User: The target is nicotinamide-nucleotide adenylyltransferase from a Candidatus Aenigmatarchaeota archaeon: MKALFIGRFQPFHKGHLHAIKRAMKKFDLTVAIGSSDKSNTKSNPFSFEERKRMIEACLGDKVKIIDAEDKRTDEEWAESLMKKAEFDVVITGSEWIKKCFKNKKEILDPDFLEPKKYNGTRIREMIAKGKKWEHLVPPQVRKIIREIDGEKRIKELYEGD

The starting nanobody is: QVQLQESGGGLVQAGGSLRLSCAASGRIDDDFTMGWFRQAPGKEREFVTAIRWSGGSTNYADSVKGRFTISRDNAKNTAYLQMNSLKPEDTAVYYCAGLDAFGGPSFDEVDYWGQGTQVTVSS

Structure prediction before any mutation:
Amino acid sequence: MKALFIGRFQPFHKGHLHAIKRAMKKFDLTVAIGSSDKSNTKSNPFSFEERKRMIEACLGDKVKIIDAEDKRTDEEWAESLMKKAEFDVVITGSEWIKKCFKNKKEILDPDFLEPKKYNGTRIREMIAKGKKWEHLVPPQVRKIIREIDGEKRIKELYEGD
Amino acid sequence: QVQLQESGGGLVQAGGSLRLSCAASGRIDDDFTMGWFRQAPGKEREFVTAIRWSGGSTNYADSVKGRFTISRDNAKNTAYLQMNSLKPEDTAVYYCAGLDAFGGPSFDEVDYWGQGTQVTVSS
Repeated sequence: MKALFIGRFQPFHKGHLHAIKRAMKKFDLTVAIGSSDKSNTKSNPFSFEERKRMIEACLGDKVKIIDAEDKRTDEEWAESLMKKAEFDVVITGSEWIKKCFKNKKEILDPDFLEPKKYNGTRIREMIAKGKKWEHLVPPQVRKIIREIDGEKRIKELYEGD
Repeated sequence: QVQLQESGGGLVQAGGSLRLSCAASGRIDDDFTMGWFRQAPGKEREFVTAIRWSGGSTNYADSVKGRFTISRDNAKNTAYLQMNSLKPEDTAVYYCAGLDAFGGPSFDEVDYWGQGTQVTVSS
């Protein structure tokens, strides 16, 4: 069976990697990077290409990666994904995304590792405050964030306003 | 930066109504989605409802459809949750949640949380 795993990955972290690896054991997996058209904001600091690079650095070519741009309607959003990939199952924790695929696809919750510890908002906040964050992401992601000056970017975005 | 300030809540008898408010301070985009989660004692936090800032599209958990209505006032950057026909099982702490992304808030992707407000529905 083919599955679509949907997330923002801002940034890609150990919780994501855990859930994706478990899904890969059961499914032919495609990963959709949500809000792919957003970058350089407090909530969405990394571009689609940066997030794709983070995932590829951890998983290589073992998963297909597609973009999921925000759309004005649920219908447009769901149709855009069904055009980009074949899937029978959608893996998401978002009730809104579940609504988009209700009666169209089978829906499963992701098996996230310790979601209170491993979540993007917490990681971004820790980076902004100069707290230790490196243990929350895979080593390959840590390396990429440093290469692109991601810590500086996030700190500046939190200081902006 | 966006901060969410909740108000409303309280004690009400079964069949009664309450209205919650969630005011966002700071800049929010048209793609912003705001809503509520709730957490009953000893249970996991669960999705209740959400509204897209642009266009006003809504989503409701099955358990609240027909009884709860979410709305927004863009001029005040405020979302409202009208809760009618309240049941004892609606007793929970209600948390306002916001996300700067399509897909609305979920347990693993919430950009902003409110402080929570207690709703208690007596028999």

Where does it sit, numbering each chain sequentially?

Advisor: Its CDR3 reaches across target Arg8, Asp70, Ser94 and Arg124, while CDR1 and CDR2 gather around target Trp96. All structures and binding effects here are predictions, so experiments might show something different.

User: Binder Thr33 in CDR1 touches target Trp96, and Phe102 in CDR3 meets target Asp70, Trp77 and Cys100. What do T33S and F102I do?

Advisor: Predicted binding is reduced. Ser33 has no stable contact and Ile102 loses target Cys100, so either smaller side chain may cost packing.

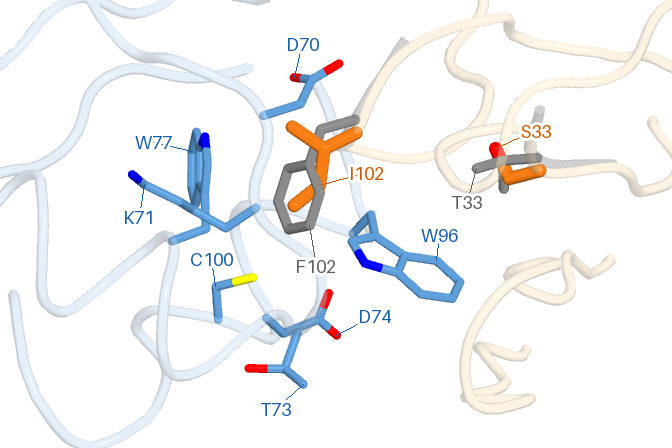
T33S and F102I near target Asp70, Trp77, Trp96 and Cys100, with old side chains gray, new ones orange and target residues blue. Throughout, dashed lines are the polar contacts of just the one model drawn; the text follows the consensus of the predictions, so the two can differ.

User: Binder Glu109 in CDR3 forms a salt bridge with target Arg8. What about E109V?

Advisor: It is expected to reduce affinity sharply. No reliable pose emerges, plausibly because valine cannot pair with the arginine's charge.

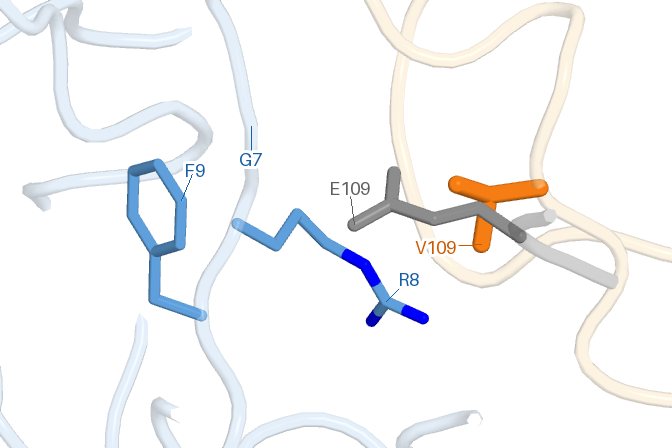
E109V laid onto the earlier pose, beside target Gly7, Arg8 and Phe9.

User: And I51P, where the CDR2 isoleucine only grazes target Trp96?

Advisor: That is predicted to be very damaging, leaving the nanobody's placement uncertain. So slight a contact explains little, but proline may distort the backbone supporting CDR2.

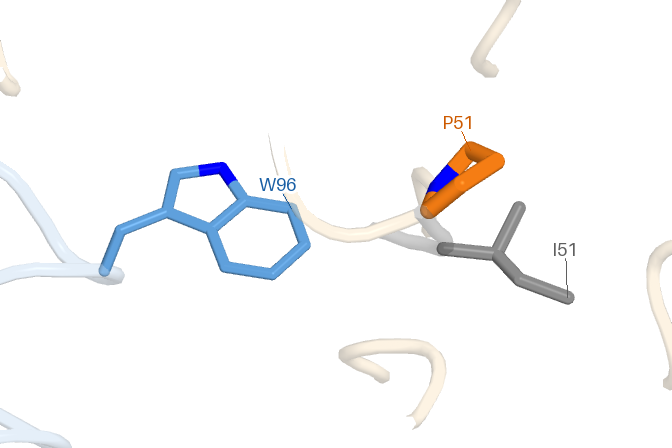
I51P beside target Trp96.

User: What about F102R, G103R and F107Y in CDR3? Phe102 lies against target Asp70 and Trp77, Gly103's backbone bonds to target Ser94, and Phe107 touches target Pro115.

Advisor: This design comes out far ahead in the prediction and becomes the current lead. Arg102 hydrogen-bonds to the backbone of target Lys71 and Arg72. Arg103, though close to target Arg8, pairs with Asp70, bonds to Ser35 and rests against Trp96 and Ile97. Tyr107 holds no steady contact. Positive charge near Asp70 probably helps, although no mutation is isolated.

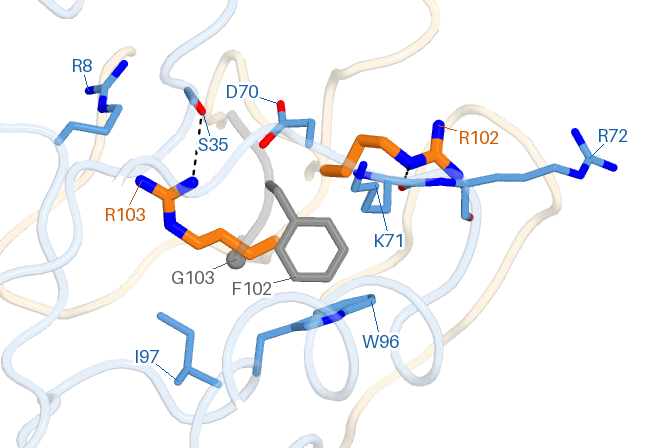
F102R and G103R among target Arg8, Ser35, Asp70, Arg72 and Trp96.

User: From that lead, what if R103I replaces the partner of target Asp70 and Y107W changes the unengaged tyrosine?

Advisor: Predicted binding is greatly reduced. Ile103 touches target Trp77 and Ile97, while Trp107 finds no lasting partner. Losing the arginine's salt bridge and hydrogen bond is a likely cause.

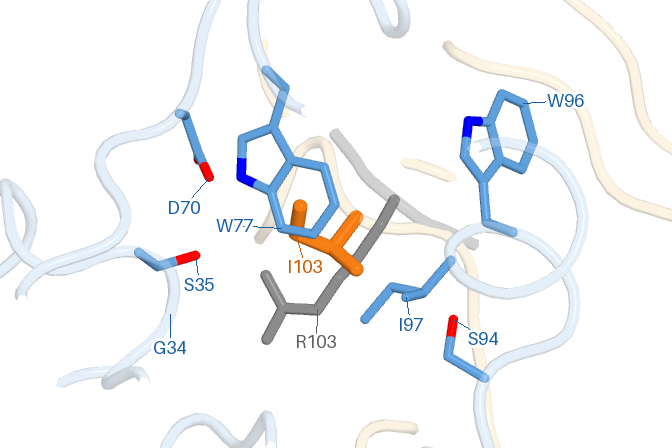
R103I near target Ser35, Asp70, Trp77 and Ile97.

User: Binder Arg52 pairs with target Asp74 and touches Trp96, binder Thr58's backbone bonds to target Lys99, and binder Gly104 skims target Ser94 and Trp96. How do R52V, T58M and G104L fare?

Advisor: They fall far behind in the prediction. Val52 keeps Trp96 but loses the salt bridge, Met58 only brushes Trp96, and Leu104's backbone bonds to Ser94. Lost charge and added bulk could both matter.

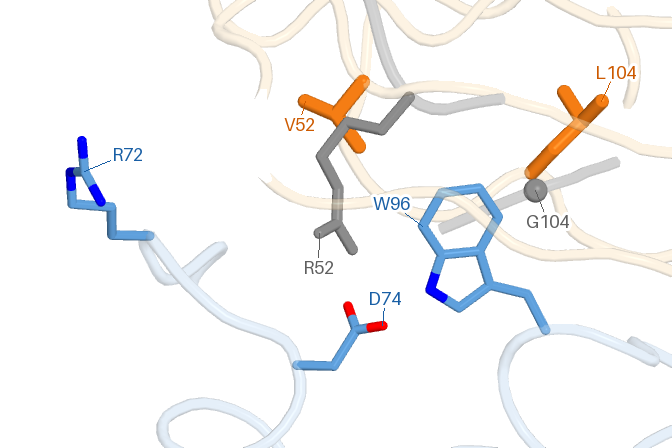
R52V and G104L near target Arg72, Asp74 and Trp96.

User: What does G104R alone do at that glycine beside target Ser94?

Advisor: It is expected to reduce affinity severely. No dependable pose is found, suggesting that this part of CDR3 cannot accommodate a long, charged side chain.

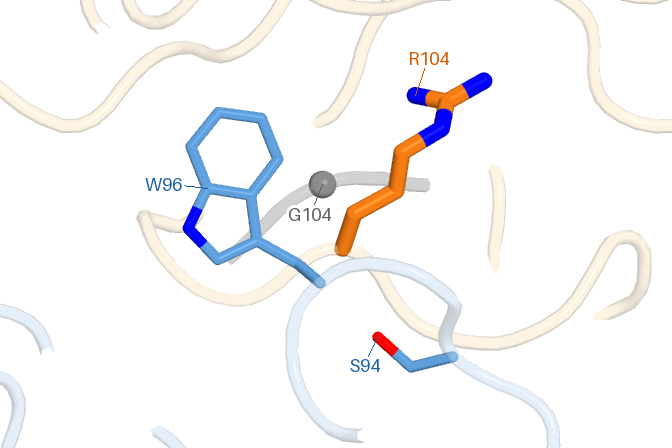
G104R beside target Ser94 and Trp96.

User: Suppose G104R comes with R52S, at the partner of target Asp74, and Y107F, at the free tyrosine?

Advisor: The combination is predicted to be highly damaging, again without a clear pose. G104R does that by itself, so the other two mutations cannot be judged.

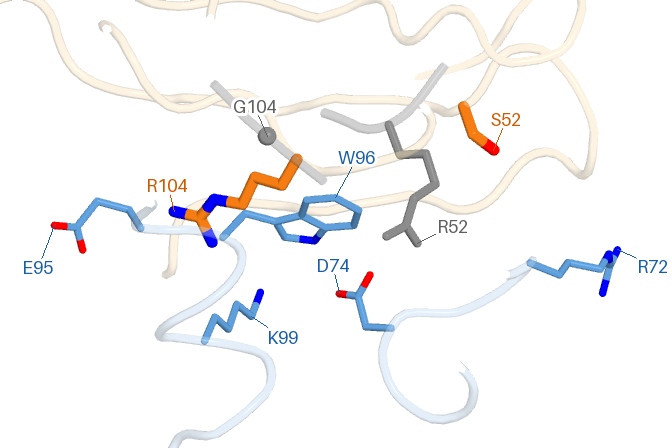
R52S and G104R near target Asp74, Glu95 and Trp96.

User: And G104T, in the same spot by target Ser94 and Trp96?

Advisor: Predicted binding drops steeply. Thr104 gains a backbone bond to Ser94 and leans on Trp96, but binder Ser106 and Glu109 lose packing against target Ser94 and Arg8, respectively. The extra bulk may disturb the surrounding loop.

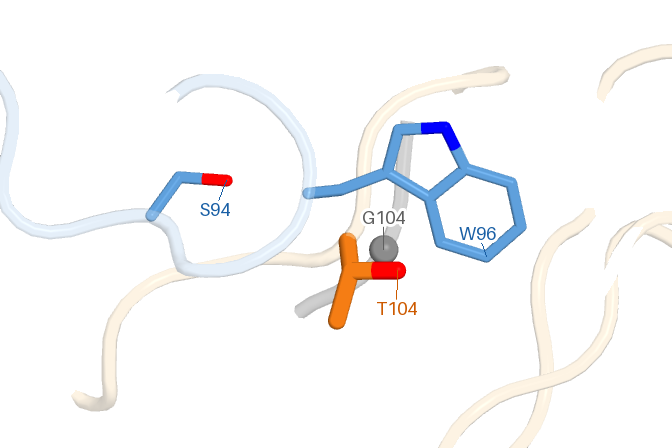
G104T beside target Ser94 and Trp96.

User: Binder Pro105 in CDR3 has no consistent contact. What happens with P105F?

Advisor: It is expected to enhance affinity, and this design becomes the current lead. The backbones of binder Gly104 and Phe105 now bond to target Ser94, although binder Arg103 loses its bridge to target Asp70. Replacing proline frees a backbone NH and relaxes the loop, which may matter more than the new ring.

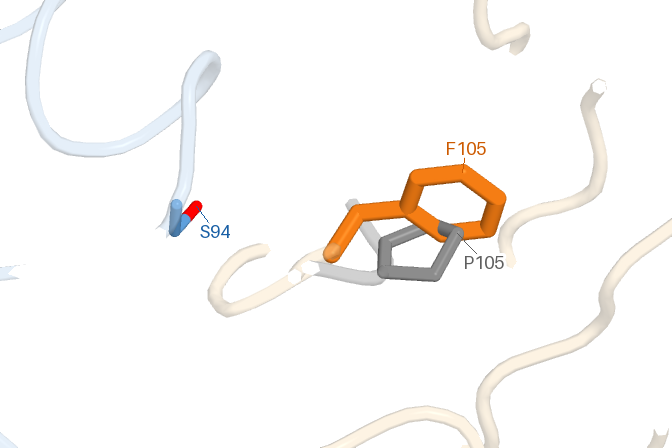
P105F beside target Ser94.

User: How about I51R, R52V and F105G? Ile51 grazes target Trp96, Arg52 engages target Asp74 and Trp96, and Phe105 bonds to target Ser94.

Advisor: This design comes out far behind in the prediction, and the pose shifts. Arg51 still only grazes Trp96, Val52 loses Asp74, and Gly105 makes just faint contacts. The missing salt bridge or a floppier loop could be responsible.

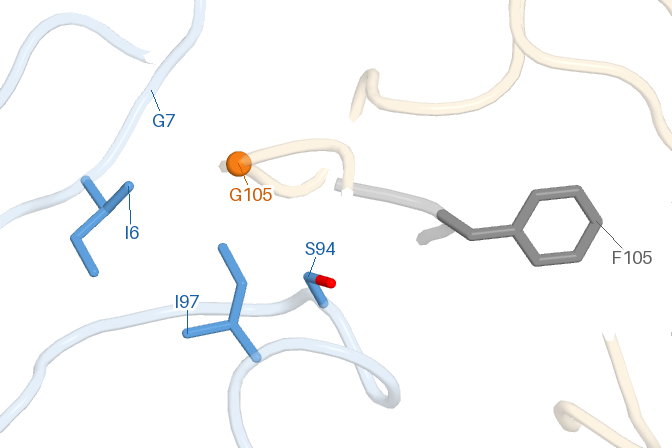
F105G with the old binder laid onto the new pose, near target Ile6, Gly7, Ser94 and Ile97.

User: Binder Asn59 in CDR2 bonds to target Glu95's backbone and touches Trp96. What about N59H?

Advisor: Predicted binding is essentially unchanged, so the current lead stays. His59 keeps both contacts and adds packing against target Glu95 and Lys99, with no evident benefit.

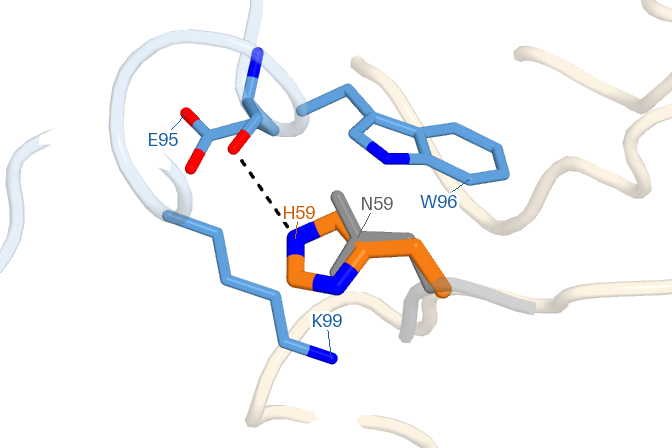
N59H near target Glu95, Trp96 and Lys99.

User: In CDR3, Asp100 hydrogen-bonds to target Ser43 and Glu109 grips target Arg8. What follows from D100M and E109I?

Advisor: A large loss of affinity is expected. Met100 scarcely reaches Ser43, and Ile109 has no stable partner. Like E109V, this suggests that Arg8 needs an acidic neighbor, though D100M may contribute.

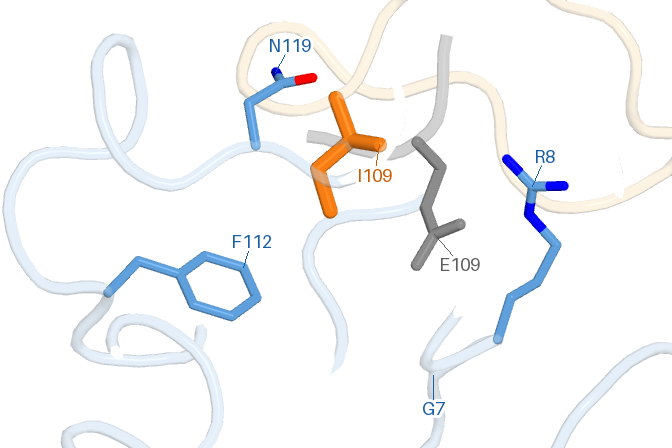
E109I near target Gly7, Arg8, Phe112 and Asn119.

User: Binder Ala50 in CDR2 sits against target Trp96. How does A50Y do?

Advisor: It is predicted to be severely damaging. The nanobody has no convincing placement, perhaps because tyrosine crowds the space Trp96 occupies.

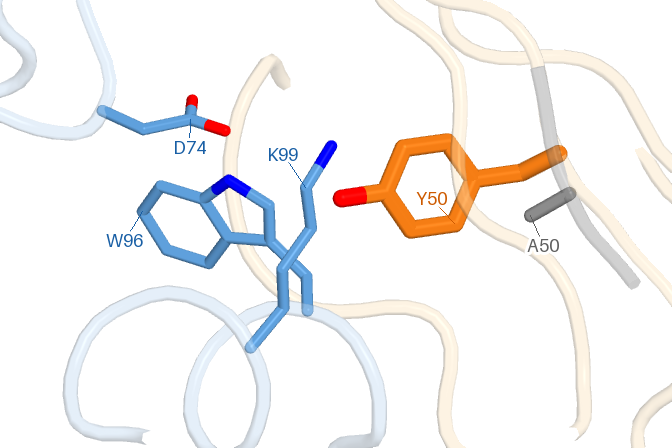
A50Y near target Asp74, Trp96 and Lys99.

User: And A50I, at that same contact with target Trp96?

Advisor: Predicted binding is much reduced here too. Ile50 still touches Trp96, but binder Gly104 loses its bond to target Ser94. Both replacements suggest that position 50 has little spare room.

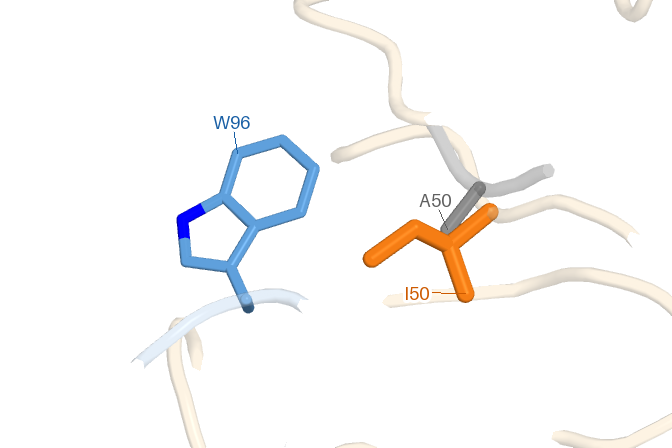
A50I beside target Trp96.

User: Binder Asp31 in CDR1 pairs with target Lys38 but lies near Asp70, and binder Gly104 bonds to target Ser94. What do D31S and G104A do?

Advisor: The pair is predicted to be advantageous and is carried into the current lead. Ser31 hydrogen-bonds to Lys38, Ala104 lightly touches target Ser94 and Ile97, and binder Arg102 gains hydrogen bonds with Asp70. Relieving repulsion between the aspartates may help, with alanine small enough to fit, but their effects cannot be separated.

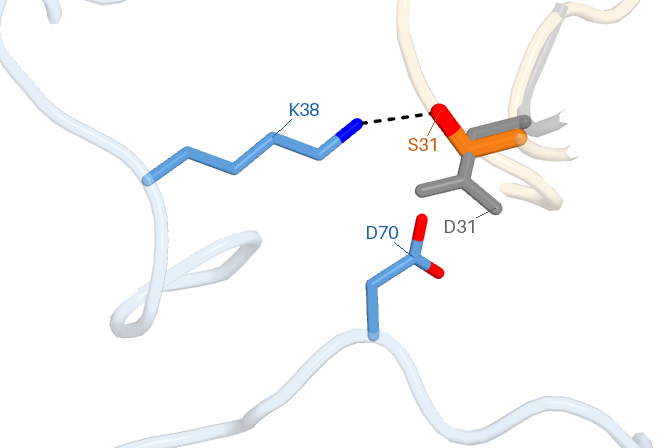
D31S near target Lys38 and Asp70.

User: Binder Leu99 in CDR3 just brushes target Arg8. What about L99R?

Advisor: It lands far behind in the prediction. Arg99 presses against Arg8, and binder Ser31 loses its bond to target Lys38. Repulsion between the arginines is the likely problem.

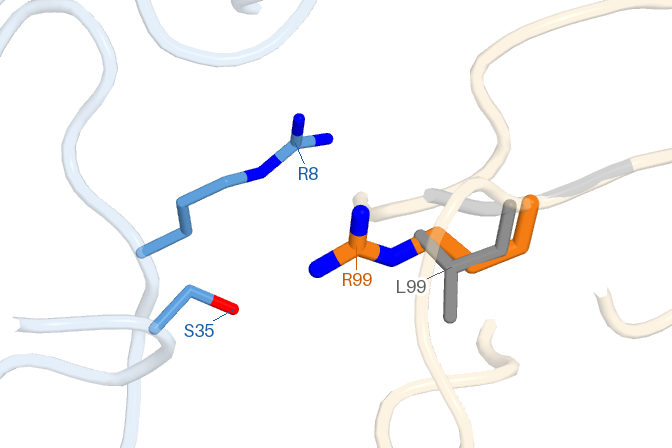
L99R near target Arg8 and Ser35.

User: Binder Arg102 and Arg103 now both pair with target Asp70, and Arg103 also reaches target Asp74, Trp77, Trp96 and Ile97. How do R102Y and R103G fare?

Advisor: They are expected to reduce affinity greatly. Tyr102 contacts Asp70, Asp74 and Trp77, while Gly103 keeps only a backbone bond to target Ser94. Tyrosine apparently cannot make up for the lost salt bridges and packing.

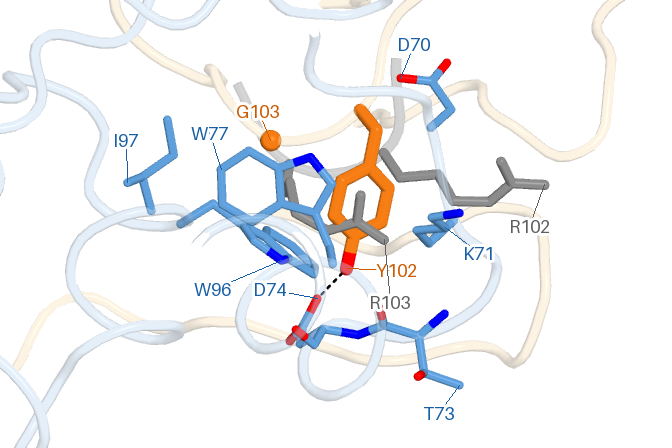
R102Y and R103G among target Asp70, Asp74, Trp77, Trp96 and Ile97.

User: Which design is best overall?

Advisor: The one carrying D31S, F102R, G103R, G104A, P105F and F107Y. Its interface is confidently modelled, and its predicted binding is much improved over the start: QVQLQESGGGLVQAGGSLRLSCAASGRIDDSFTMGWFRQAPGKEREFVTAIRWSGGSTNYADSVKGRFTISRDNAKNTAYLQMNSLKPEDTAVYYCAGLDARRAFSYDEVDYWGQGTQVTVSS

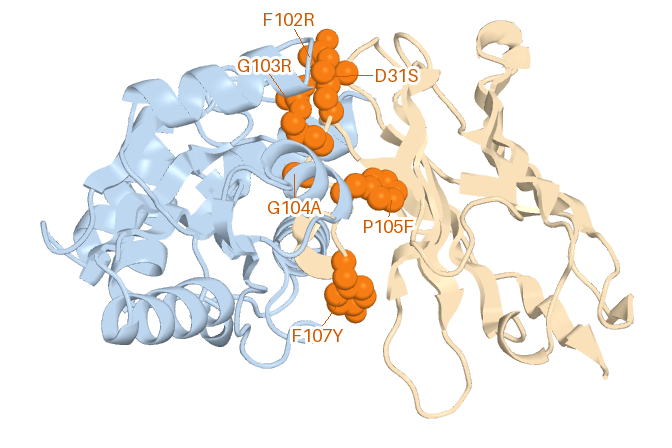
The whole final complex, with the target pale blue, the binder pale orange and side chains changed from the start as orange spheres.

User: What does this target want from a binder?

Advisor: The predictions favor matched charges. Binder Glu109 and Asp111 face target Arg8, with Asp111 also reaching target Arg124, while binder arginines at 52, 102 and 103 meet target Asp70 and Asp74. They also favor enclosing target Trp96 with binder Thr33, Arg52, Arg103 and a small Ala50, with asparagine or histidine at 59.

Elsewhere on the binder, they prefer phenylalanine to proline at 105, whose backbone bonds to target Ser94, and glycine or alanine at 104. A neutral, polar residue at 31 and aspartate at 100, beside target Ser43, probably suit as well. They argue against bulk at 50 or 104, proline at 51, a hydrophobic residue at 109, and positive charge at 99.